# Mutating a minibinder against a Streptomyces Dabb family protein

Our target was a Dabb family protein from Streptomyces. Its site was a largely helical surface, bordered by loop and strand, where alanines and prolines lay among charged side chains.

Here is the target: MIQHIVLLKLRPPYSPDEPPLQELERDTNRLQDAIPAIKEMRFGRNVTQRADAHDYALVALFSDEDALASYLDHPAHREVSARWAAVSDRAVADLYEAQSPHEEE

And here is the starting minibinder, 75 residues long: MMMENLSPEARELIERMMKAAEGESPSFQRGFSSVLGMAIYAIKRAKKELSPKEQIAYIKENKRRFAEFYFRNRQ

A model of the two together, with the target as the first chain:
Amino acid sequence: MIQHIVLLKLRPPYSPDEPPLQELERDTNRLQDAIPAIKEMRFGRNVTQRADAHDYALVALFSDEDALASYLDHPAHREVSARWAAVSDRAVADLYEAQSPHEEE
Amino acid sequence: MMMENLSPEARELIERMMKAAEGESPSFQRGFSSVLGMAIYAIKRAKKELSPKEQIAYIKENKRRFAEFYFRNRQ
Repeated sequence: MIQHIVLLKLRPPYSPDEPPLQELERDTNRLQDAIPAIKEMRFGRNVTQRADAHDYALVALFSDEDALASYLDHPAHREVSARWAAVSDRAVADLYEAQSPHEEE
Repeated sequence: MMMENLSPEARELIERMMKAAEGESPSFQRGFSSVLGMAIYAIKRAKKELSPKEQIAYIKENKRRFAEFYFRNRQ
């Protein structure tokens, strides 16, 4: 499995909880319903006040690299991710995920 | 789109950008309209009044970032 990790830092003057971000946040949360390749997804706002914290995190789980590629190319993801690109800077990491002892190959 | 608080130059730019986007996919048009609206919101919230050139630069940067990412090759 692959765990896809995204951290988002809003460009000034945008802040979380402002009206223009609310629709984008909702559409991001709905990606799991629109994109079959997503096994699990969590998206949320940062809750700490650390100087190096980002404003949002997304964590999503995919069966393999082909499932991740299907997600990245999906029209819903292209729209939502390009909207985030306009208003934020991002960092990305993809990890091979070990599950229970009986599920890792 | 609420454009009354923008300079004439910024309004004209937005109108040209929206017209140019009419040939793009519905997915592109939805996302593009969203990021233009976000730029307008940011201009109105600025602590100091932005000049016409500063408004144009903000709108162009939002469009540039959106389009560059939307059309990047899949990896």

Every structure and binding effect here was a model's prediction, so experiments might tell a different story. The binder met the site mainly through its second and third helices. At each step, a script mutated the current lead, the best design up to that point.

## Arg65Lys

Binder Arg65, in helix 3, formed a salt bridge with target Asp89, hydrogen-bonded to the backbone of Ala85 and Ser88, and touched Arg11, Ala85 and Ala86. Arg65Lys yielded a binder predicted to grip far less firmly than the starting design. Lysine kept only the contact with like-charged Arg11. It probably lacked the reach and branched hydrogen-bonding tip of arginine.

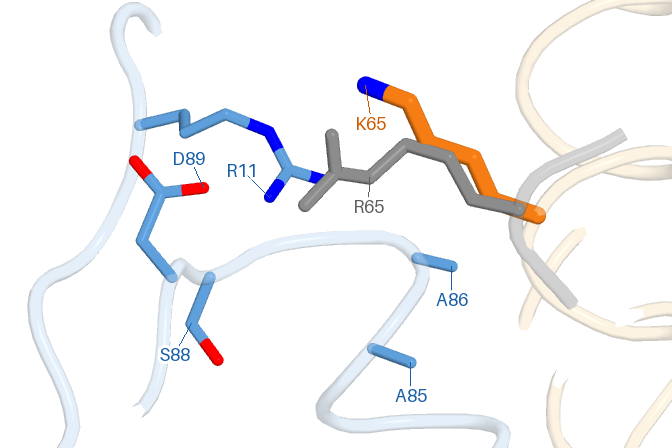
Arg65Lys, with the old side chain gray, the new one orange, and target Arg11, Ala85, Ser88 and Asp89 blue. Here and below, any dashes link polar atoms that lie close in one sampled model; the discussion ignores those that don't recur across predictions.

## Gly31His

Binder Gly31, in helix 2, only grazed target Glu79 and Arg83. Against the current lead, Gly31His was predicted to be far weaker. Histidine pressed against both, while binder Arg30 lost its salt bridge to Glu79 and binder Ser34 its hydrogen bond to Arg83. The ring apparently crowded its neighbors.

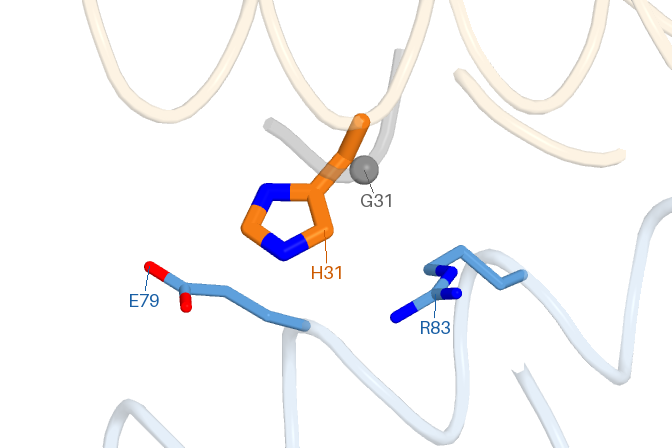
Gly31His beside target Glu79 and Arg83.

## Phe66Trp

Binder Phe66, in helix 3, rested on target Ala82 and Arg83. Phe66Trp sharply decreased predicted affinity. Tryptophan kept only Ala82, and binder Tyr70 lost its packing against target Arg78, Glu79 and Ala82, suggesting that the larger ring did not fit.

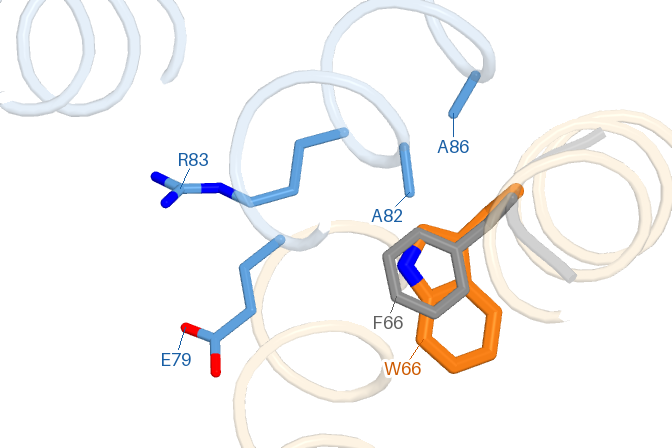
Phe66Trp with target Glu79, Ala82, Arg83 and Ala86.

## Glu61His and Arg65Leu

In helix 3, binder Glu61 brushed target Arg11, while binder Arg65 held target Asp89 and the nearby backbone. Glu61His with Arg65Leu gave a far looser modelled grip than the current lead's. Histidine found no steady partner, and leucine touched only target Ala86. Losing arginine's polar bonds was a likely cause, though neither mutation was tried alone.

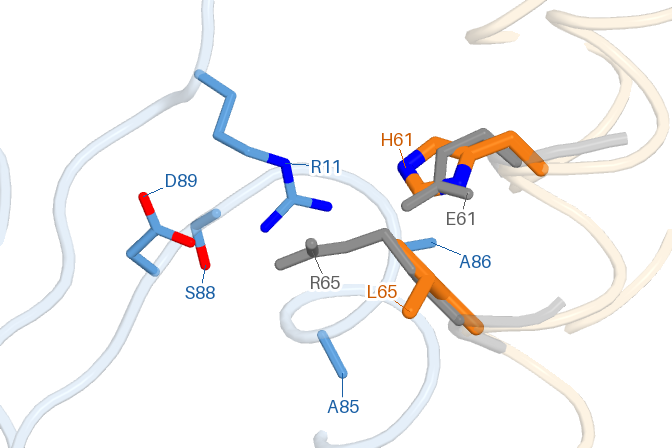
Arg65Leu and Glu61His with target Arg11, Ala86 and Asp89.

## Gly31Tyr

Next, tyrosine replaced binder Gly31, at the edge of target Glu79 and Arg83. Predicted binding for Gly31Tyr was far weaker than for the current lead. Tyrosine touched both and hydrogen-bonded to Glu79, but binder Arg30 and Ser34 lost the same bonds as with histidine. The new contacts seemingly cost more than they returned.

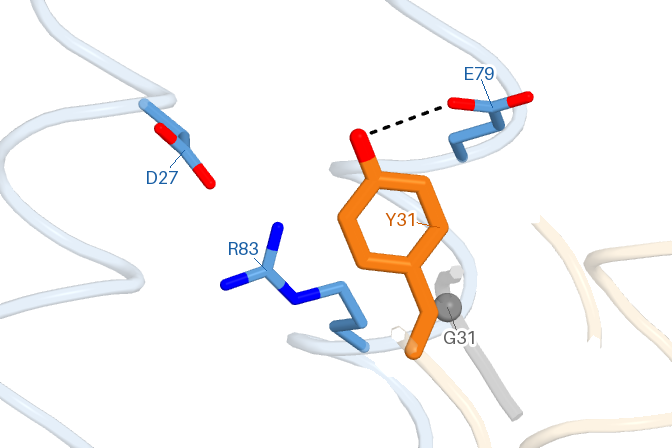
Gly31Tyr with target Asp27, Glu79 and Arg83.

## Phe66His and Arg74Leu

Binder Phe66 lay against target Ala82 and Arg83, and the binder's loop residue Arg74 against target Ala69 and Asp73. Together, Phe66His and Arg74Leu greatly decreased computed affinity. The binder could not be placed reliably, so we had no new contacts to read. A smaller, more polar ring at 66 may have weakened the packing.

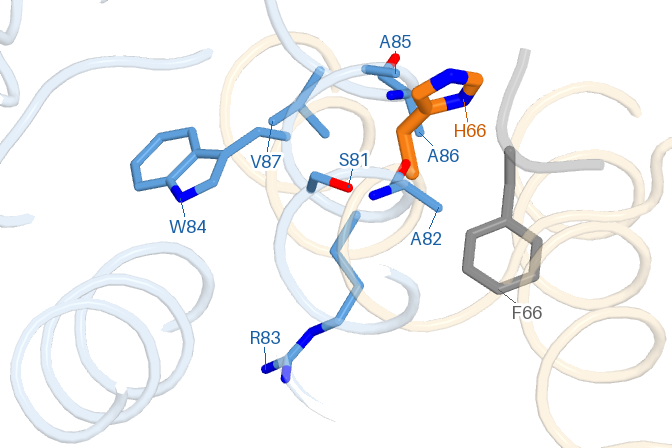
Phe66His, laid onto the earlier design's pose, with target Ala82, Arg83 and Ala86.

## Met17Leu

Binder Met17, in helix 1, had no steady contact with the target. Met17Leu yielded a binder predicted to grip more firmly, and it became the current lead. Leucine also stayed off the target, while binder Met38 lost its contacts with target Tyr14, and binder Ala42 with target Pro13. The contacts did not explain this gain.

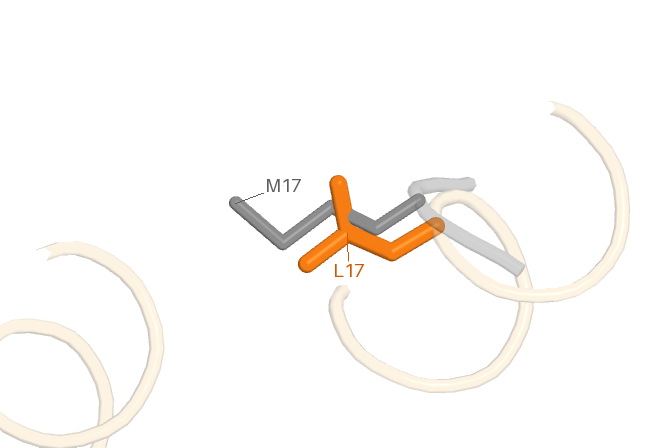
Met17Leu, with no target residue close enough to draw.

## Phe66Arg and Arg72Ser

Binder Phe66 still sat on target Ala82 and Arg83, whereas Arg72, in the binder's loop, had no regular target partner. Phe66Arg with Arg72Ser was computed to be far weaker than the current lead. No dependable binding arrangement emerged. A positive charge beside target Arg83 was plausibly unfavorable, though Arg72Ser may have contributed.

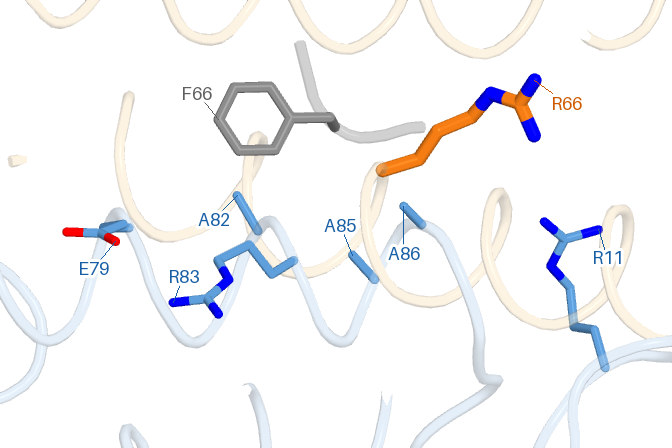
Phe66Arg, laid onto the earlier design's pose, with target Glu79, Ala82 and Arg83.

## Tyr58Gln and Tyr70Ile

In helix 3, binder Tyr58 touched target Pro13, and binder Tyr70 covered target Arg78, Glu79 and Ala82. Tyr58Gln with Tyr70Ile decreased predicted affinity. Glutamine traded Pro13 for a hydrogen bond to target Tyr14. Isoleucine kept a backbone hydrogen bond to Arg78 but lost Glu79, and binder Phe66 slipped off target Arg83. Thinner packing may explain the pair's result.

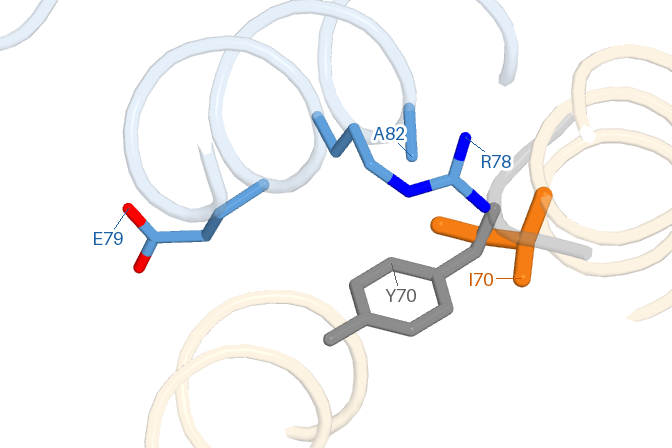
Tyr70Ile with target Arg78, Glu79 and Ala82.

## Ser34Asp and Phe66Ile

Binder Ser34, in helix 2, hydrogen-bonded to target Arg83, which binder Phe66 also touched, along with Ala82. Ser34Asp with Phe66Ile yielded a binder expected to grip far less firmly than the current lead. Its placement was too uncertain to interpret. Either mutation could have been responsible, although every design lacking Phe66 had fared badly.

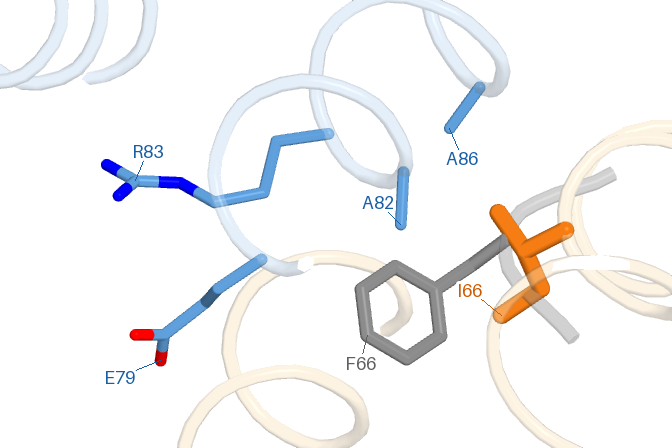
Phe66Ile with target Glu79, Ala82, Arg83 and Ala86.

## Tyr58Ile and Lys63Ala

Binder Tyr58 leaned on target Pro13, while Lys63, in the same binder helix, made no lasting target contact. Tyr58Ile with Lys63Ala was predicted to be stronger than the current lead, and both were carried forward alongside Met17Leu. Isoleucine merely brushed target Tyr14, and alanine stayed clear. Farther away, binder Arg74 gained packing and a salt bridge with target Asp73. The benefit may have been indirect, and we could not assign it to either mutation.

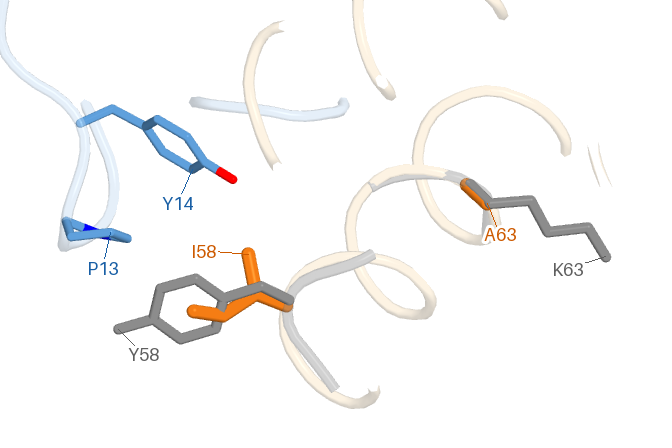
Tyr58Ile and Lys63Ala with target Pro13 and Tyr14.

## Gly31Ser and Arg74Asn

Binder Gly31 skimmed target Glu79 and Arg83. Binder Arg74 now touched target Leu72 and paired with Asp73, near like-charged Arg78. Gly31Ser with Arg74Asn greatly decreased modelled affinity. Serine contacted Arg83, asparagine scarcely reached Leu72, and binder Arg30 lost its bridge to Glu79. Broken salt bridges in both places probably contributed.

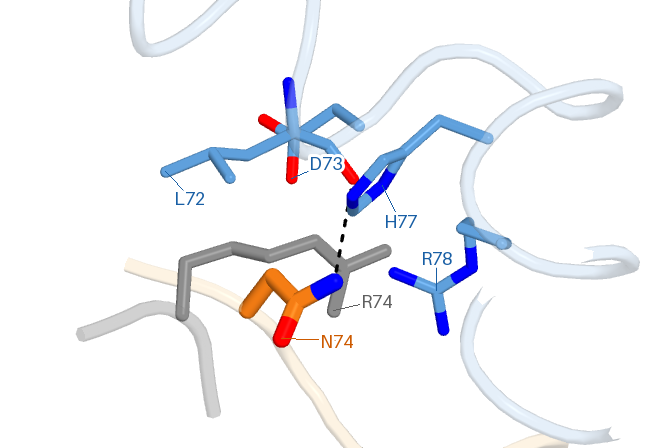
Arg74Asn with target Leu72, Asp73, His77 and Arg78.

## Ser34Ala and Phe69Leu

Binder Ser34 hydrogen-bonded to target Arg83, and binder Phe69, in helix 3, covered target Ser81, Ala82, Ala85 and Arg90. Ser34Ala with Phe69Leu yielded a binder predicted to grip about as firmly as the current lead, which stayed in place. Alanine lost the hydrogen bond but still touched Arg83, and leucine kept all of phenylalanine's partners. Neither that bond nor that ring appeared essential in this pairing.

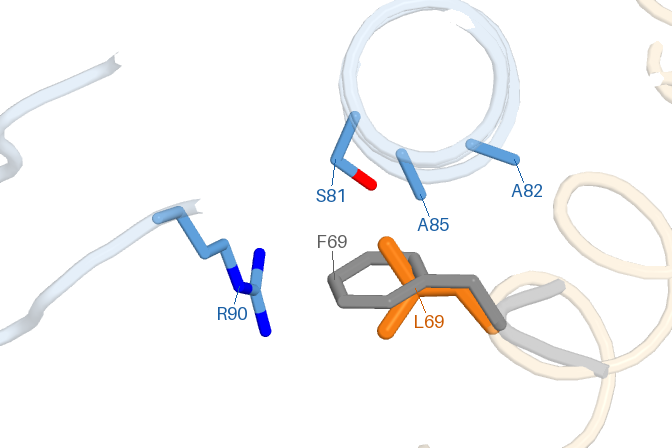
Phe69Leu with target Ser81, Ala82, Ala85 and Arg90.

## Tyr41Ile and Arg65Leu

Binder Tyr41, in helix 2, lay across target Glu18, Pro19 and Pro20, while binder Arg65 bonded to target Asp89 and the backbone of Ala85 and Ser88. Against the current lead, Tyr41Ile with Arg65Leu was modelled as far weaker. Isoleucine lost Pro19, and leucine again reached only target Ala86. Given the lysine result, losing Arg65 was the likelier cause.

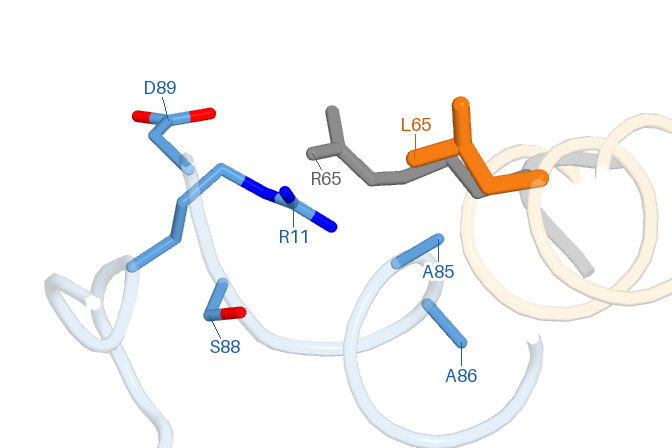
Arg65Leu with target Ala85, Ala86, Ser88 and Asp89.

## Gly31His and Tyr41His

Binder Gly31 sat just off target Glu79 and Arg83, and binder Tyr41 spanned target Glu18 through Pro20. Gly31His with Tyr41His sharply decreased expected affinity. Binder His41 hydrogen-bonded to Glu18 but lost Pro19, while His31 again met Glu79 and Arg83 at the expense of binder Arg30 and Ser34. Gly31His had been costly alone, so it could account for this result.

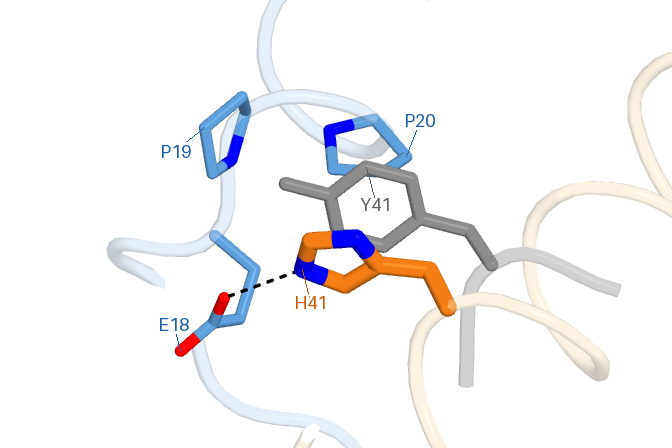
Tyr41His with target Glu18, Pro19 and Pro20.

## Met38Glu

Binder Met38, in helix 2, nestled against target Pro20 and Val87. Met38Glu yielded a binder predicted to grip less firmly than the current lead. Glutamate kept only Pro20, binder Ser34 lost its hydrogen bond to target Arg83, and binder Arg74 its packing with target Asp73. A charge probably suited this nonpolar patch poorly.

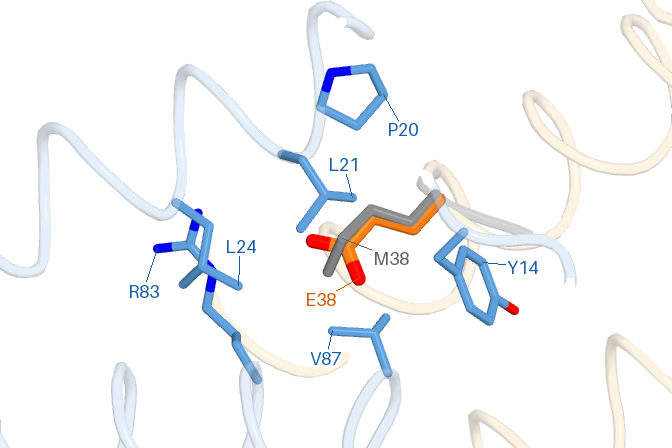
Met38Glu with target Tyr14, Pro20, Leu21, Leu24 and Val87.

## Met17Leu, Tyr58Ile and Lys63Ala together

The best design overall carried these three mutations and was predicted to bind far more strongly than the start.

Its sequence was: MMMENLSPEARELIERLMKAAEGESPSFQRGFSSVLGMAIYAIKRAKKELSPKEQIAIIKENARRFAEFYFRNRQ

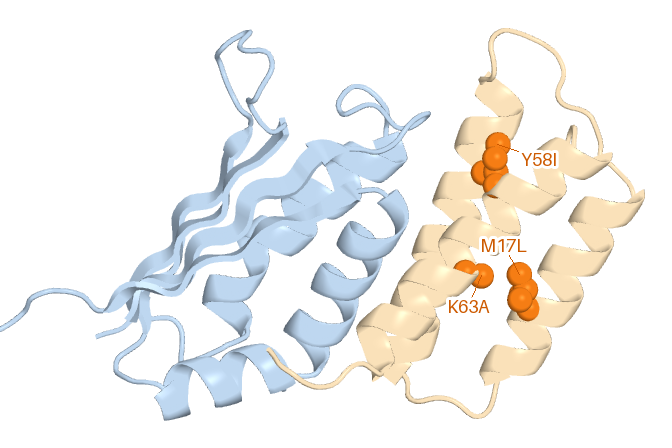
The whole final complex, with the target pale blue, the binder pale orange, and side chains that differ from the start as orange spheres.

So what did this target want? On the binder's third helix, the predictions favored arginine at 65, reaching target Asp89 and the nearby backbone, and phenylalanine at 66, fitted against target Ala82 and Arg83. On its second helix, they favored glycine at 31, apparently leaving room for binder Arg30 to pair with target Glu79, and nonpolar methionine over glutamate at 38.

Evidence for keeping binder Tyr41, Tyr70 and Arg74 was softer, coming only from paired mutations. Alanine at 34 and leucine at 69 were tolerated together. The things to avoid were bulk at 31, a larger ring at 66, negative charge at 38, and treating lysine as a substitute for Arg65. The predictions favored preserving the central contacts, with the gains coming from positions at the edge of the interface or away from it.